# Substitutions in an antibody Fv against a universal stress family protein

The target, from Alcaligenaceae: MRTILVPVDGSESSLRAVRAAIKASNELGGATLHIITVQAPIVSGNVTRFFSAEAINDYYQDEGNNALLPAKTLVDEAGLAYDSKVIVGPVAHTITDYAKKNNCDLIIMGTRGLGSVTGLILGSVTTKVLSLTDIPITLIK

The starting Fv: VH: EVQLVQSGAEVKKPGSSVKVSCKASGYNIVARHVHWVRQAPGQGLEWIGEILPLLNTLKYNQKFKDRATLTVDKSTSTAYMELSSLRSEDTAVYYCARRVKLLGMVLLVVWGQGTLVTVSS VL: DIQMTQSPSSVSASVGDRVTITCKASQSIDDYLAWYQQKPGKSPKLLIYKGYFLHSGVPSRFSDSGSGTDFTLTISSLQPEDFATYFCQQDYSDPLTFGGGTKVEIK

Modelled complex:
């Protein structure tokens, strides 16, 4: 049984990565899917000074859940088991740390290209992920 | 459960101001965008603006920029929309709504019940 | 501002009829279009965004099509509960703008 990580940012490009992961799982006779979204930390002293940690976390969870919802809908419709999580942290490091801690065999993620893409699919995030891990990565244009 | 409960109907004279309240329950109002939209009788919807206190976001439709003021009182979890220099064409149902953003599109999913503001002499 | 023009302004139809509502944008909005339903005296309810149903509770008799400037909402077999006003919305560019609405009346 393979374990596939699909980072999403709420863009259509990341949704194409989710579709690729569904196809890969079906072709393998079933896989464990992890669908995560990473929220960059709010580092403003004014935010942390005037707003509670609970309020700040509520913001992260809302933004992350909105990014996850289209992906979760597709995987639910495909009848596949998955874990999903909103994680706060530096984007590339968080992706690779999650993959390691959960023994993911494959990362499927989107990349920048013509006709794409807002949000997470920055060349720098993808480049950094590639430099941080030996786990196989499939990039979806 | 997320709910938005608005203040009651108001009758106002031309030239005055109105302040509509929108109380949020089930979440922290400072952490999520609140949008304001109005609907004149028999007409479509018209976007007024949005506010997110946590990131100091405040945007107005240019049509309303000089007359509308959006605020949030975090201690009571209540958003407010104030519209000044009222005219008869401001007669409408005013809604607050919570946004979601799906596939890059801003959408309005949780709505208050609406507040009828009638402007007449 | 991107203007959204709906037609017809109203339609009178019988239960079981196929109803088609159009929405035209003043410039291309790609697929950044949503459809709302509003029953009398109620706040609007989102049905469809970018060609996706919001959730599984949206009846399958609703469908949409189009991209660019011309969009349609179709109710394949009108039910009594579909008696409402329907609005399109764009978010391709600020400000958010809505169509003028189409009132569906059951004959």
């Amino acid at each position: 049984m393979r374990t596939i990580l699909v980072p999403v940012d709420g863009s259509e490009s990341s949704l194409r990565a989710v579709r690729a992961a569904i196809k890969a799982s079906n072709e393998l006779g079933g896989a464990t899917l992890h669908i995560i979204t990473v929220q960059a930390p709010i580092v403003s002293g004014n935010v942390t000074r005037f707003f509670s940690a609970e309020a700040i976390n509520d913001y992260y969870q809302d933004e992350g859940n909105n990014a996850l919802l289209p992906a979760k809908t597709l995987v639910d419709e495909a009848g596949l088991a998955y874990d999903s999580k909103v994680i706060v942290g530096p984007v590339a490091h968080t992706i690779t740390d999650y993959a390691k801690k959960n023994n993911c065999d494959l990362i499927i993620m989107g990349t920048r290209g013509l006709g794409s893409v807002t949000g997470l699919i920055l060349g720098s995030v993808t480049t950094k992920v590639l430099s941080l891990t030996d786990i196989p990565i499939t990039l979806i244009k | 459960e997320v709910q938005l409960v608005q203040s009651g109907a108001e009758v106002k004279k031309p030239g005055s101001s109105v302040k509509v309240s929108c109380k949020a329950s089930g979440y922290n109002i400072v952490a999520r965008h609140v949008h304001w939209v109005r609907q004149a009788p028999g007409q479509g919807l018209e976007w007024i603006g949005e506010i997110l206190p946590l990131l100091n976001t405040l945007k107005y439709n240019q049509k309303f920029k000089d007359r509308a003021t959006l605020t949030v009182d975090k201690s009571t979890s209540t958003a407010y929309m104030e519209l000044s220099s009222l005219r008869s064409e401001d007669t409408a149902v005013y809604y607050c709504a919570r946004r979601v953003k799906l596939l890059g599109m801003v959408l309005l999913v949780v709505w208050g019940q609406g507040t009828l503001v009638t402007v007449s002499s | 501002d991107i203007q959204m023009t709906q037609s017809p302004s109203s339609v009178s139809a019988s239960v079981g009829d196929r109803v088609t509502i159009t929405c035209k944008a003043s410039q291309s909005i790609d697929d950044y279009l949503a459809w709302y339903q509003q029953k009398p005296g109620k706040s609007p309810k989102l049905l469809i965004y970018k060609g996706y149903f919001l959730h599984s509770g949206v009846p399958s008799r609703f469908s949409d099509s189009g991209s660019g400037t011309d969009f349609t909402l179709t109710i394949s077999s009108l039910q009594p509960e579909d008696f409402a006003t329907y609005f399109c919305q764009q978010d391709y560019s600020d400000p958010l703008t809505f169509g003028g609405g189409t009132k569906v009346e059951i004959k």

Numbering runs sequentially along each chain, and antibody residues are labelled heavy or light. All structures and binding effects here are computed and would need testing by experiment.

The site is mostly helical. Heavy CDR-H1 and CDR-H2 meet a hydrophobic patch (target Val47, Phe51, Ile56 and Tyr59) beside acidic target Asp58 and Asp62. CDR-H3 reaches across target Glu63, Asn66 and Pro70, while the light chain faces target Glu12, Leu15 and Arg19.

## Heavy Leu54Tyr/Arg98Asn/Lys101Leu

With heavy Leu54Tyr/Arg98Asn/Lys101Leu, predicted binding moves sharply downward from the start. Heavy Leu54 originally rests against target Val47, Ile56 and Tyr59, whereas heavy Arg98 and Lys101 only graze the target. Tyrosine may crowd the patch, but the variant cannot be placed reliably, so the cause stays open.

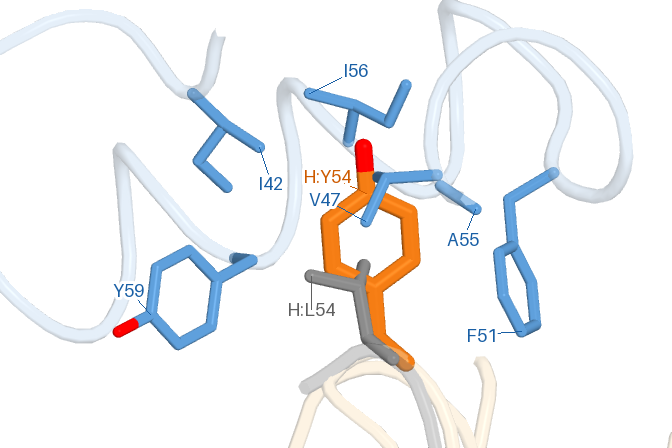
Heavy Leu54Tyr overlaid on the earlier pose, with the old side chain gray, the new one orange, and target residues including Val47, Ile56 and Tyr59 blue. Only one of the repeated predictions is pictured each time, with dashes for its possible hydrogen bonds; only those that persist from model to model count as bonds in the text.

## Heavy Val100Gln

Where heavy Val100Gln is made, predicted affinity climbs. In CDR-H3, valine merely leans on target Asn66, while glutamine hydrogen-bonds to it. Pairing one amide with another probably suits this polar spot, and the substitution is carried forward.

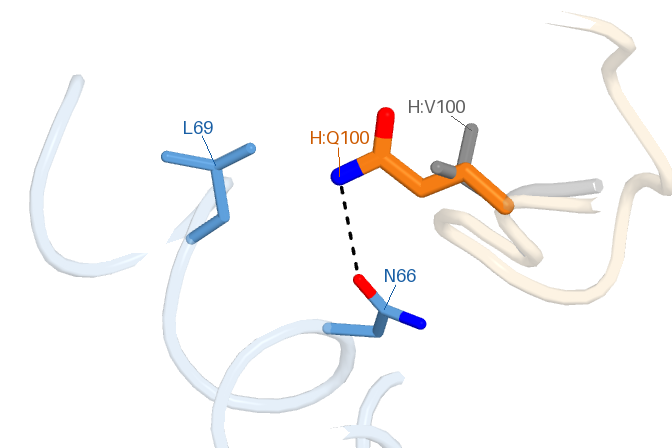
Heavy Val100Gln beside target Asn66 and Leu69.

## Heavy Asn28Met/Arg99Glu/Leu103Phe

Relative to the best design so far, heavy Asn28Met/Arg99Glu/Leu103Phe greatly weakens the modelled association. Heavy Met28 and Phe103 add some packing, but heavy Arg99's salt bridge to target Glu63 disappears, as does light Tyr52's hydrogen bond to target Arg19. Reversing a charge beside an acidic surface is a plausible cause, though it is not tested alone.

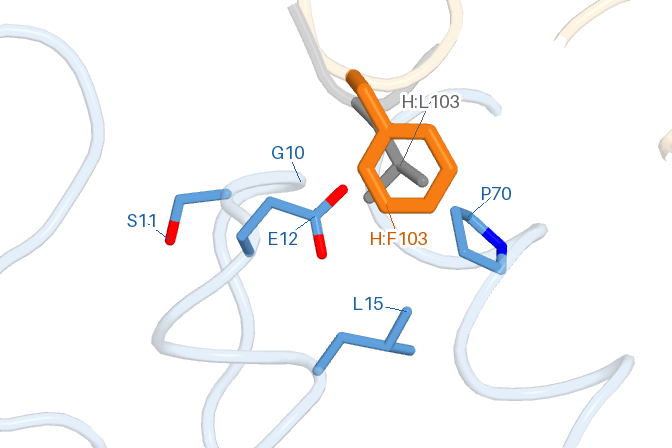
Heavy Leu103Phe near target Glu12, Leu15 and Pro70.

## Heavy Ala31Ser

Heavy Ala31Ser moves predicted binding in no clear direction. Serine keeps this CDR-H1 position against target Asp58 and Tyr59 and adds a hydrogen bond to the backbone of target Ala55. That bond may only repay the cost of taking the hydroxyl out of water. Alanine stays.

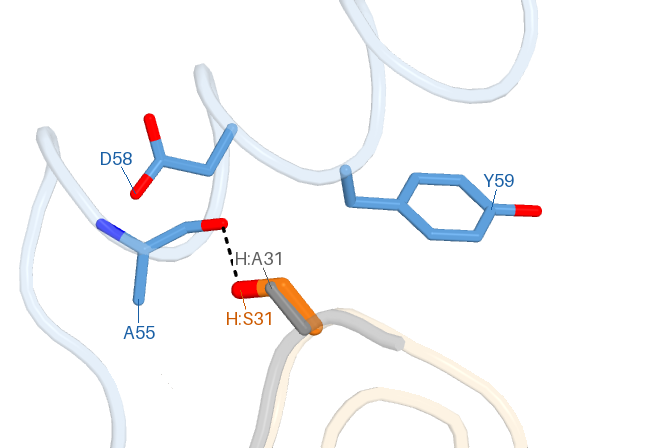
Heavy Ala31Ser with target Ala55, Asp58 and Tyr59.

## Heavy Leu55Ile

With heavy Leu55Ile in place, computed affinity slips. Both isomers lie against target Tyr59 from CDR-H2, so the contacts do not explain the loss. Branching closer to the backbone may fit this loop less comfortably.

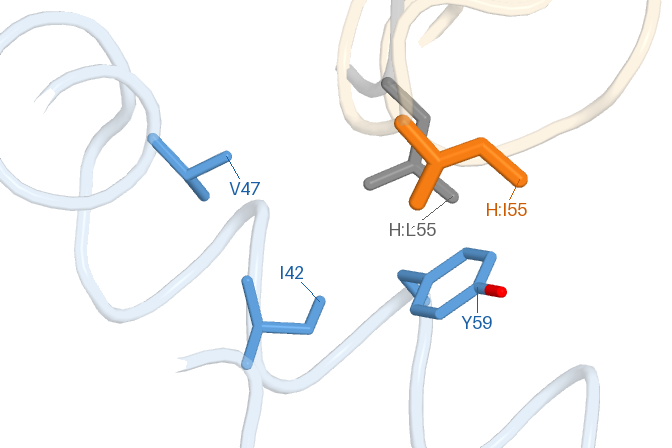
Heavy Leu55Ile near target Ile42, Val47 and Tyr59.

## Heavy Gln100His

Against the best design so far, heavy Gln100His is predicted to weaken the association greatly. The hydrogen bond to target Asn66 gives way to a glancing contact, and light Tyr52 loses its bond to target Arg19. Polarity alone seems insufficient here: a rigid ring may be unable to reach where glutamine's flexible amide does.

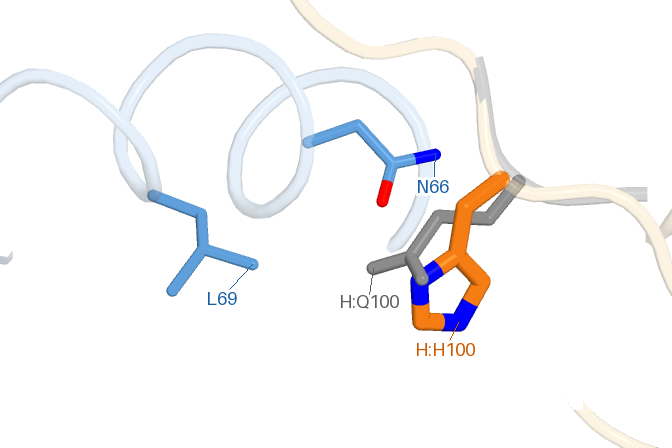
Heavy Gln100His beside target Asn66 and Leu69.

## Heavy Ala31Arg/Leu52Tyr and light Asp31Arg

Heavy Ala31Arg/Leu52Tyr with light Asp31Arg sends predicted binding steeply downward. Beforehand, both heavy residues touch target Tyr59, and light Asp31 sits near the like-charged target Glu12. No dependable pose emerges afterwards. Light Arg31 could complement that charge, but added bulk around target Tyr59 may outweigh any benefit.

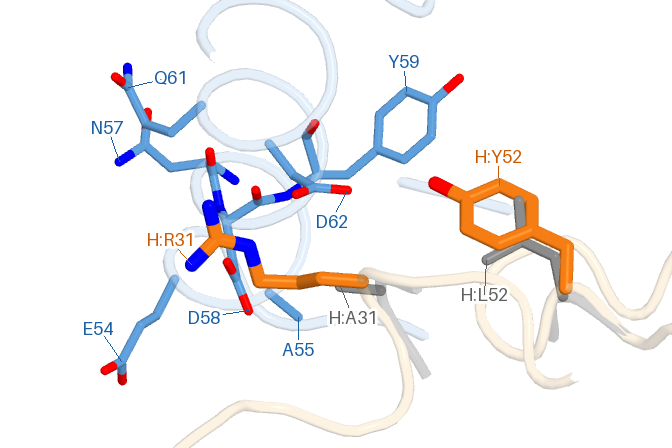
Heavy Ala31Arg/Leu52Tyr overlaid on the earlier pose, near target Asp58, Tyr59 and Asp62.

## Heavy Lys101Tyr and light Tyr52Asn

Where heavy Lys101Tyr and light Tyr52Asn are made, expected affinity drops. Heavy position 101 skims target Asn66 either way. In CDR-L2, light Tyr52 had covered target Leu15 and hydrogen-bonded to target Arg19, and the shorter asparagine does neither. Those losses may matter in this design, but the two substitutions cannot be separated.

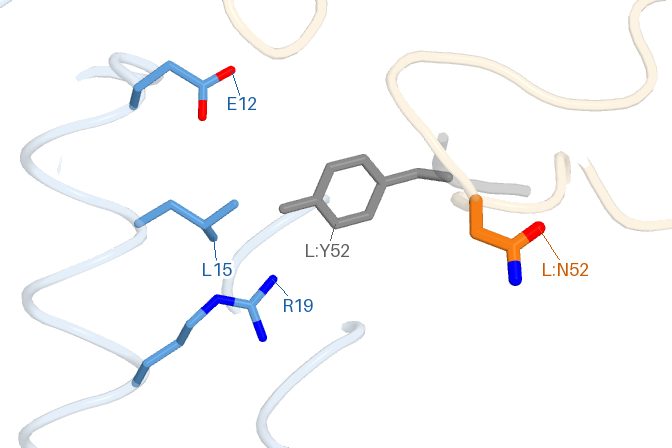
Light Tyr52Asn with target Glu12, Leu15 and Arg19.

## Heavy Asn28Ile/Arg32Tyr and light Phe53Trp

Relative to the best design so far, heavy Asn28Ile/Arg32Tyr with light Phe53Trp strengthens the predicted association. Light Phe53 had no lasting contact, whereas tryptophan's larger ring spreads over target Leu15, Pro70, Thr73 and Leu74. Heavy Ile28 settles against target Glu54 and Ala55, where asparagine only brushed the surface.

Heavy Tyr32 still touches target Asp62 but gives up arginine's salt bridges to target Asp58 and Asp62. Newly buried nonpolar surface plausibly outweighs that loss, although the credit belongs to the set. All three are carried forward.

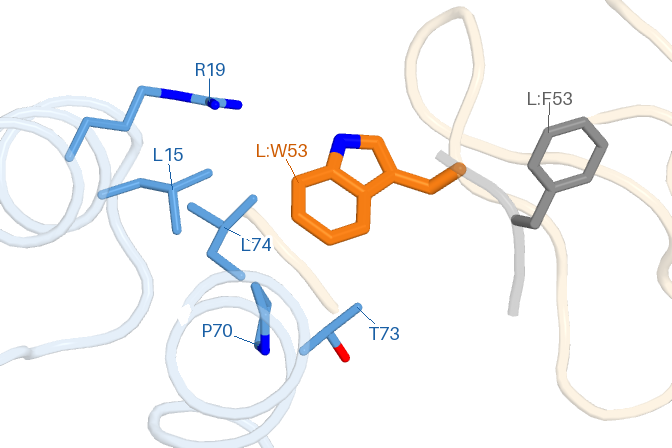
Light Phe53Trp with target Leu15, Pro70, Thr73 and Leu74.

## Heavy Leu54Tyr/Leu103Tyr and light Trp53Phe

For heavy Leu54Tyr/Leu103Tyr with light Trp53Phe, the direction of computed binding is sharply downward. The substitutions alter both hydrophobic regions: heavy Leu54 serves the patch around target Ile56, while heavy Leu103 and light Trp53 share target Leu15 and Pro70. Disturbing both may explain why no reliable complex is predicted.

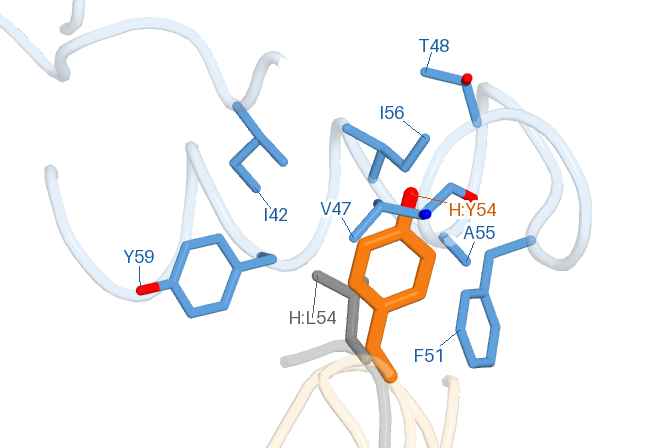
Heavy Leu54Tyr overlaid on the earlier pose, among target Val47, Phe51, Ile56 and Tyr59.

## Heavy Ala31Leu/Tyr32Asn

Where heavy Ala31Leu/Tyr32Asn is made, predicted affinity falls steeply. Heavy Leu31 touches target Ala55 instead of Asp58 and Tyr59, heavy Ile28 loses its packing, and heavy Leu54 leaves target Val47. Target Asp62 gains a hydrogen bond from heavy Asn32 and a salt bridge from heavy Arg98, but these do not compensate. The larger leucine may push CDR-H1 out of place.

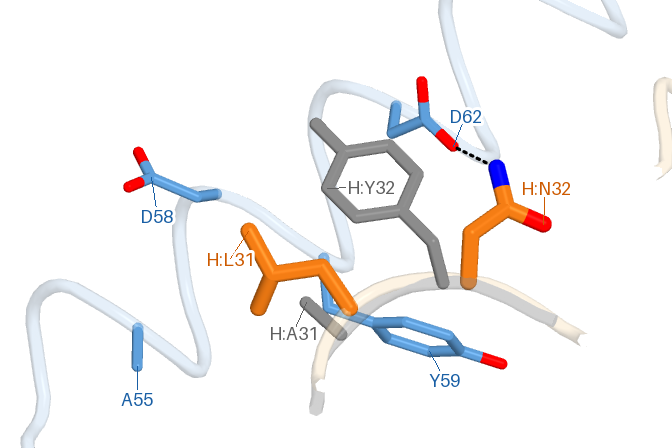
Heavy Ala31Leu/Tyr32Asn with target Ala55, Asp58, Tyr59 and Asp62.

## Heavy Ile28Leu/Leu54Asn/Leu102Glu

Compared with the best design so far, heavy Ile28Leu/Leu54Asn/Leu102Glu greatly weakens the modelled association, leaving no trustworthy pose. Heavy position 28 stays hydrophobic, but heavy Leu54 in the hydrophobic patch and heavy Leu102, against target Asn66 and Leu69, both turn polar. Burying an amide or a charge against nonpolar side chains is probably costly.

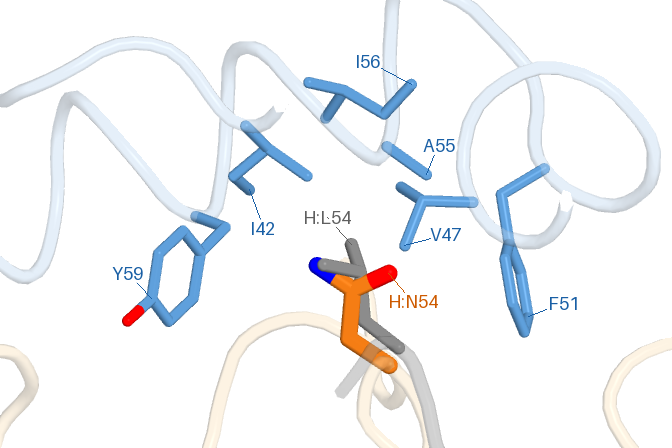
Heavy Leu54Asn overlaid on the earlier pose, among target Val47, Ile56 and Tyr59.

## Heavy Ala31Leu/Leu55Phe

Heavy Ala31Leu/Leu55Phe takes predicted binding far downward. Heavy Ala31 and Leu55 both meet target Tyr59, with the leucine now also reaching target Ile42. Enlarging both may overfill this space, though the variant's placement is too uncertain to show it.

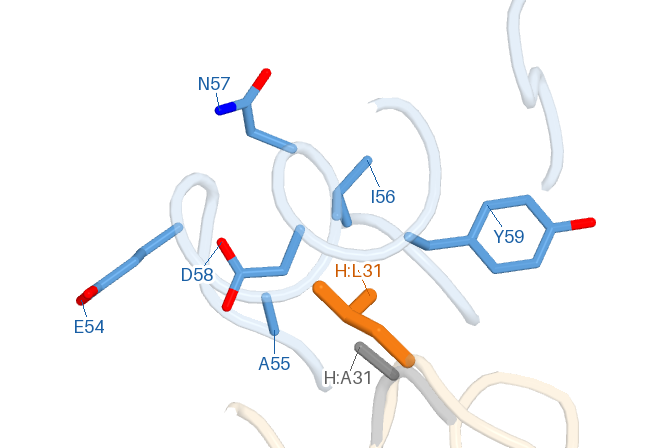
Heavy Ala31Leu overlaid on the earlier pose, near target Ala55, Asp58 and Tyr59.

## Light Asp31Asn/Tyr52Gly

Where light Asp31Asn/Tyr52Gly is made, expected affinity rises. In CDR-L1, a negative charge near target Glu12 becomes a similarly sized amide that hydrogen-bonds to it. Light Gly52 makes no stable contact, but by this stage the tyrosine only grazes target Arg19, so removing it may cost little. Relieved repulsion is a likely explanation, though not isolated. Both substitutions are kept.

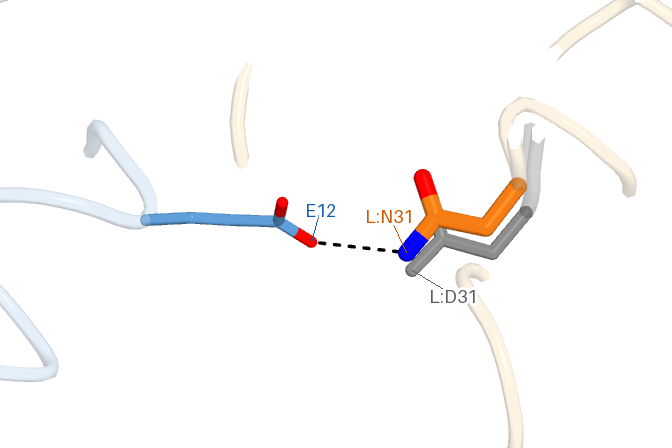
Light Asp31Asn beside target Glu12.

## Heavy Gly104Arg

Relative to the best design so far, heavy Gly104Arg severely weakens the computed association. This CDR-H3 glycine lies just within reach of target Gly10 and Leu114, and the variant has no convincing bound arrangement. Arginine may lack room, or the loop may need glycine's backbone freedom.

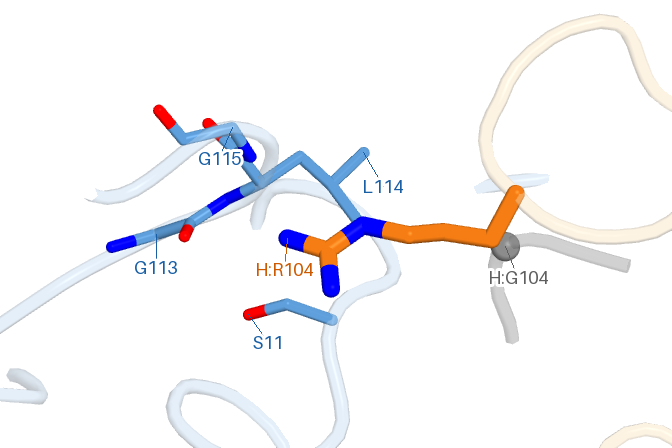
Heavy Gly104Arg overlaid on the earlier pose, near target Ser11 and Leu114.

## What this target wants from a binder

The best design overall carries heavy Asn28Ile/Arg32Tyr/Val100Gln and light Asp31Asn/Tyr52Gly/Phe53Trp. It is predicted to bind far better than the start, with a confidently modelled interface.

Its sequence: VH: EVQLVQSGAEVKKPGSSVKVSCKASGYIIVAYHVHWVRQAPGQGLEWIGEILPLLNTLKYNQKFKDRATLTVDKSTSTAYMELSSLRSEDTAVYYCARRQKLLGMVLLVVWGQGTLVTVSS VL: DIQMTQSPSSVSASVGDRVTITCKASQSIDNYLAWYQQKPGKSPKLLIYKGGWLHSGVPSRFSDSGSGTDFTLTISSLQPEDFATYFCQQDYSDPLTFGGGTKVEIK

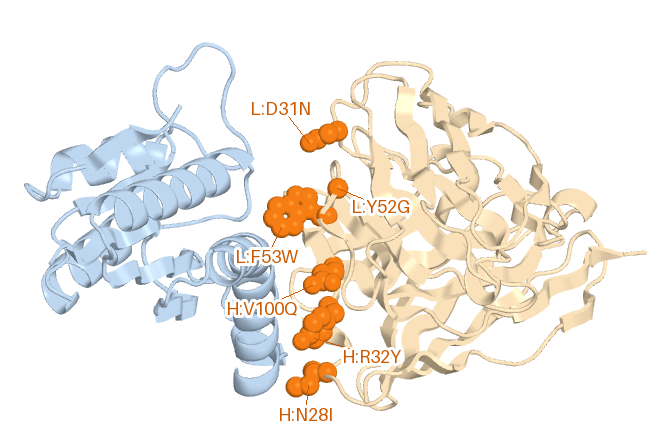
The final complex, with the target pale blue, the antibody pale orange and the substituted side chains as orange spheres.

The predictions favor hydrophobic cover in two regions. Heavy Val30, Pro53, Leu54 and Leu55 occupy the patch around target Phe51 and Tyr59, while heavy Leu103 and light Trp53 cover target Leu15 and Pro70. Heavy Ile28, Tyr32 and Leu102 extend the packing.

At polar spots they favor matched partners: heavy Gln100 for target Asn66, and neutral light Asn31 with positive light Lys50 for target Glu12. Heavy Lys74, in the framework, hydrogen-bonds to the backbone of target Phe50.

They also favor small residues at heavy 31 and 104, and disfavor isoleucine at heavy 55 and histidine at heavy 100. Tyrosine or asparagine at heavy 54 and an acid at heavy 99 also look best avoided, although that evidence comes only from combined substitutions.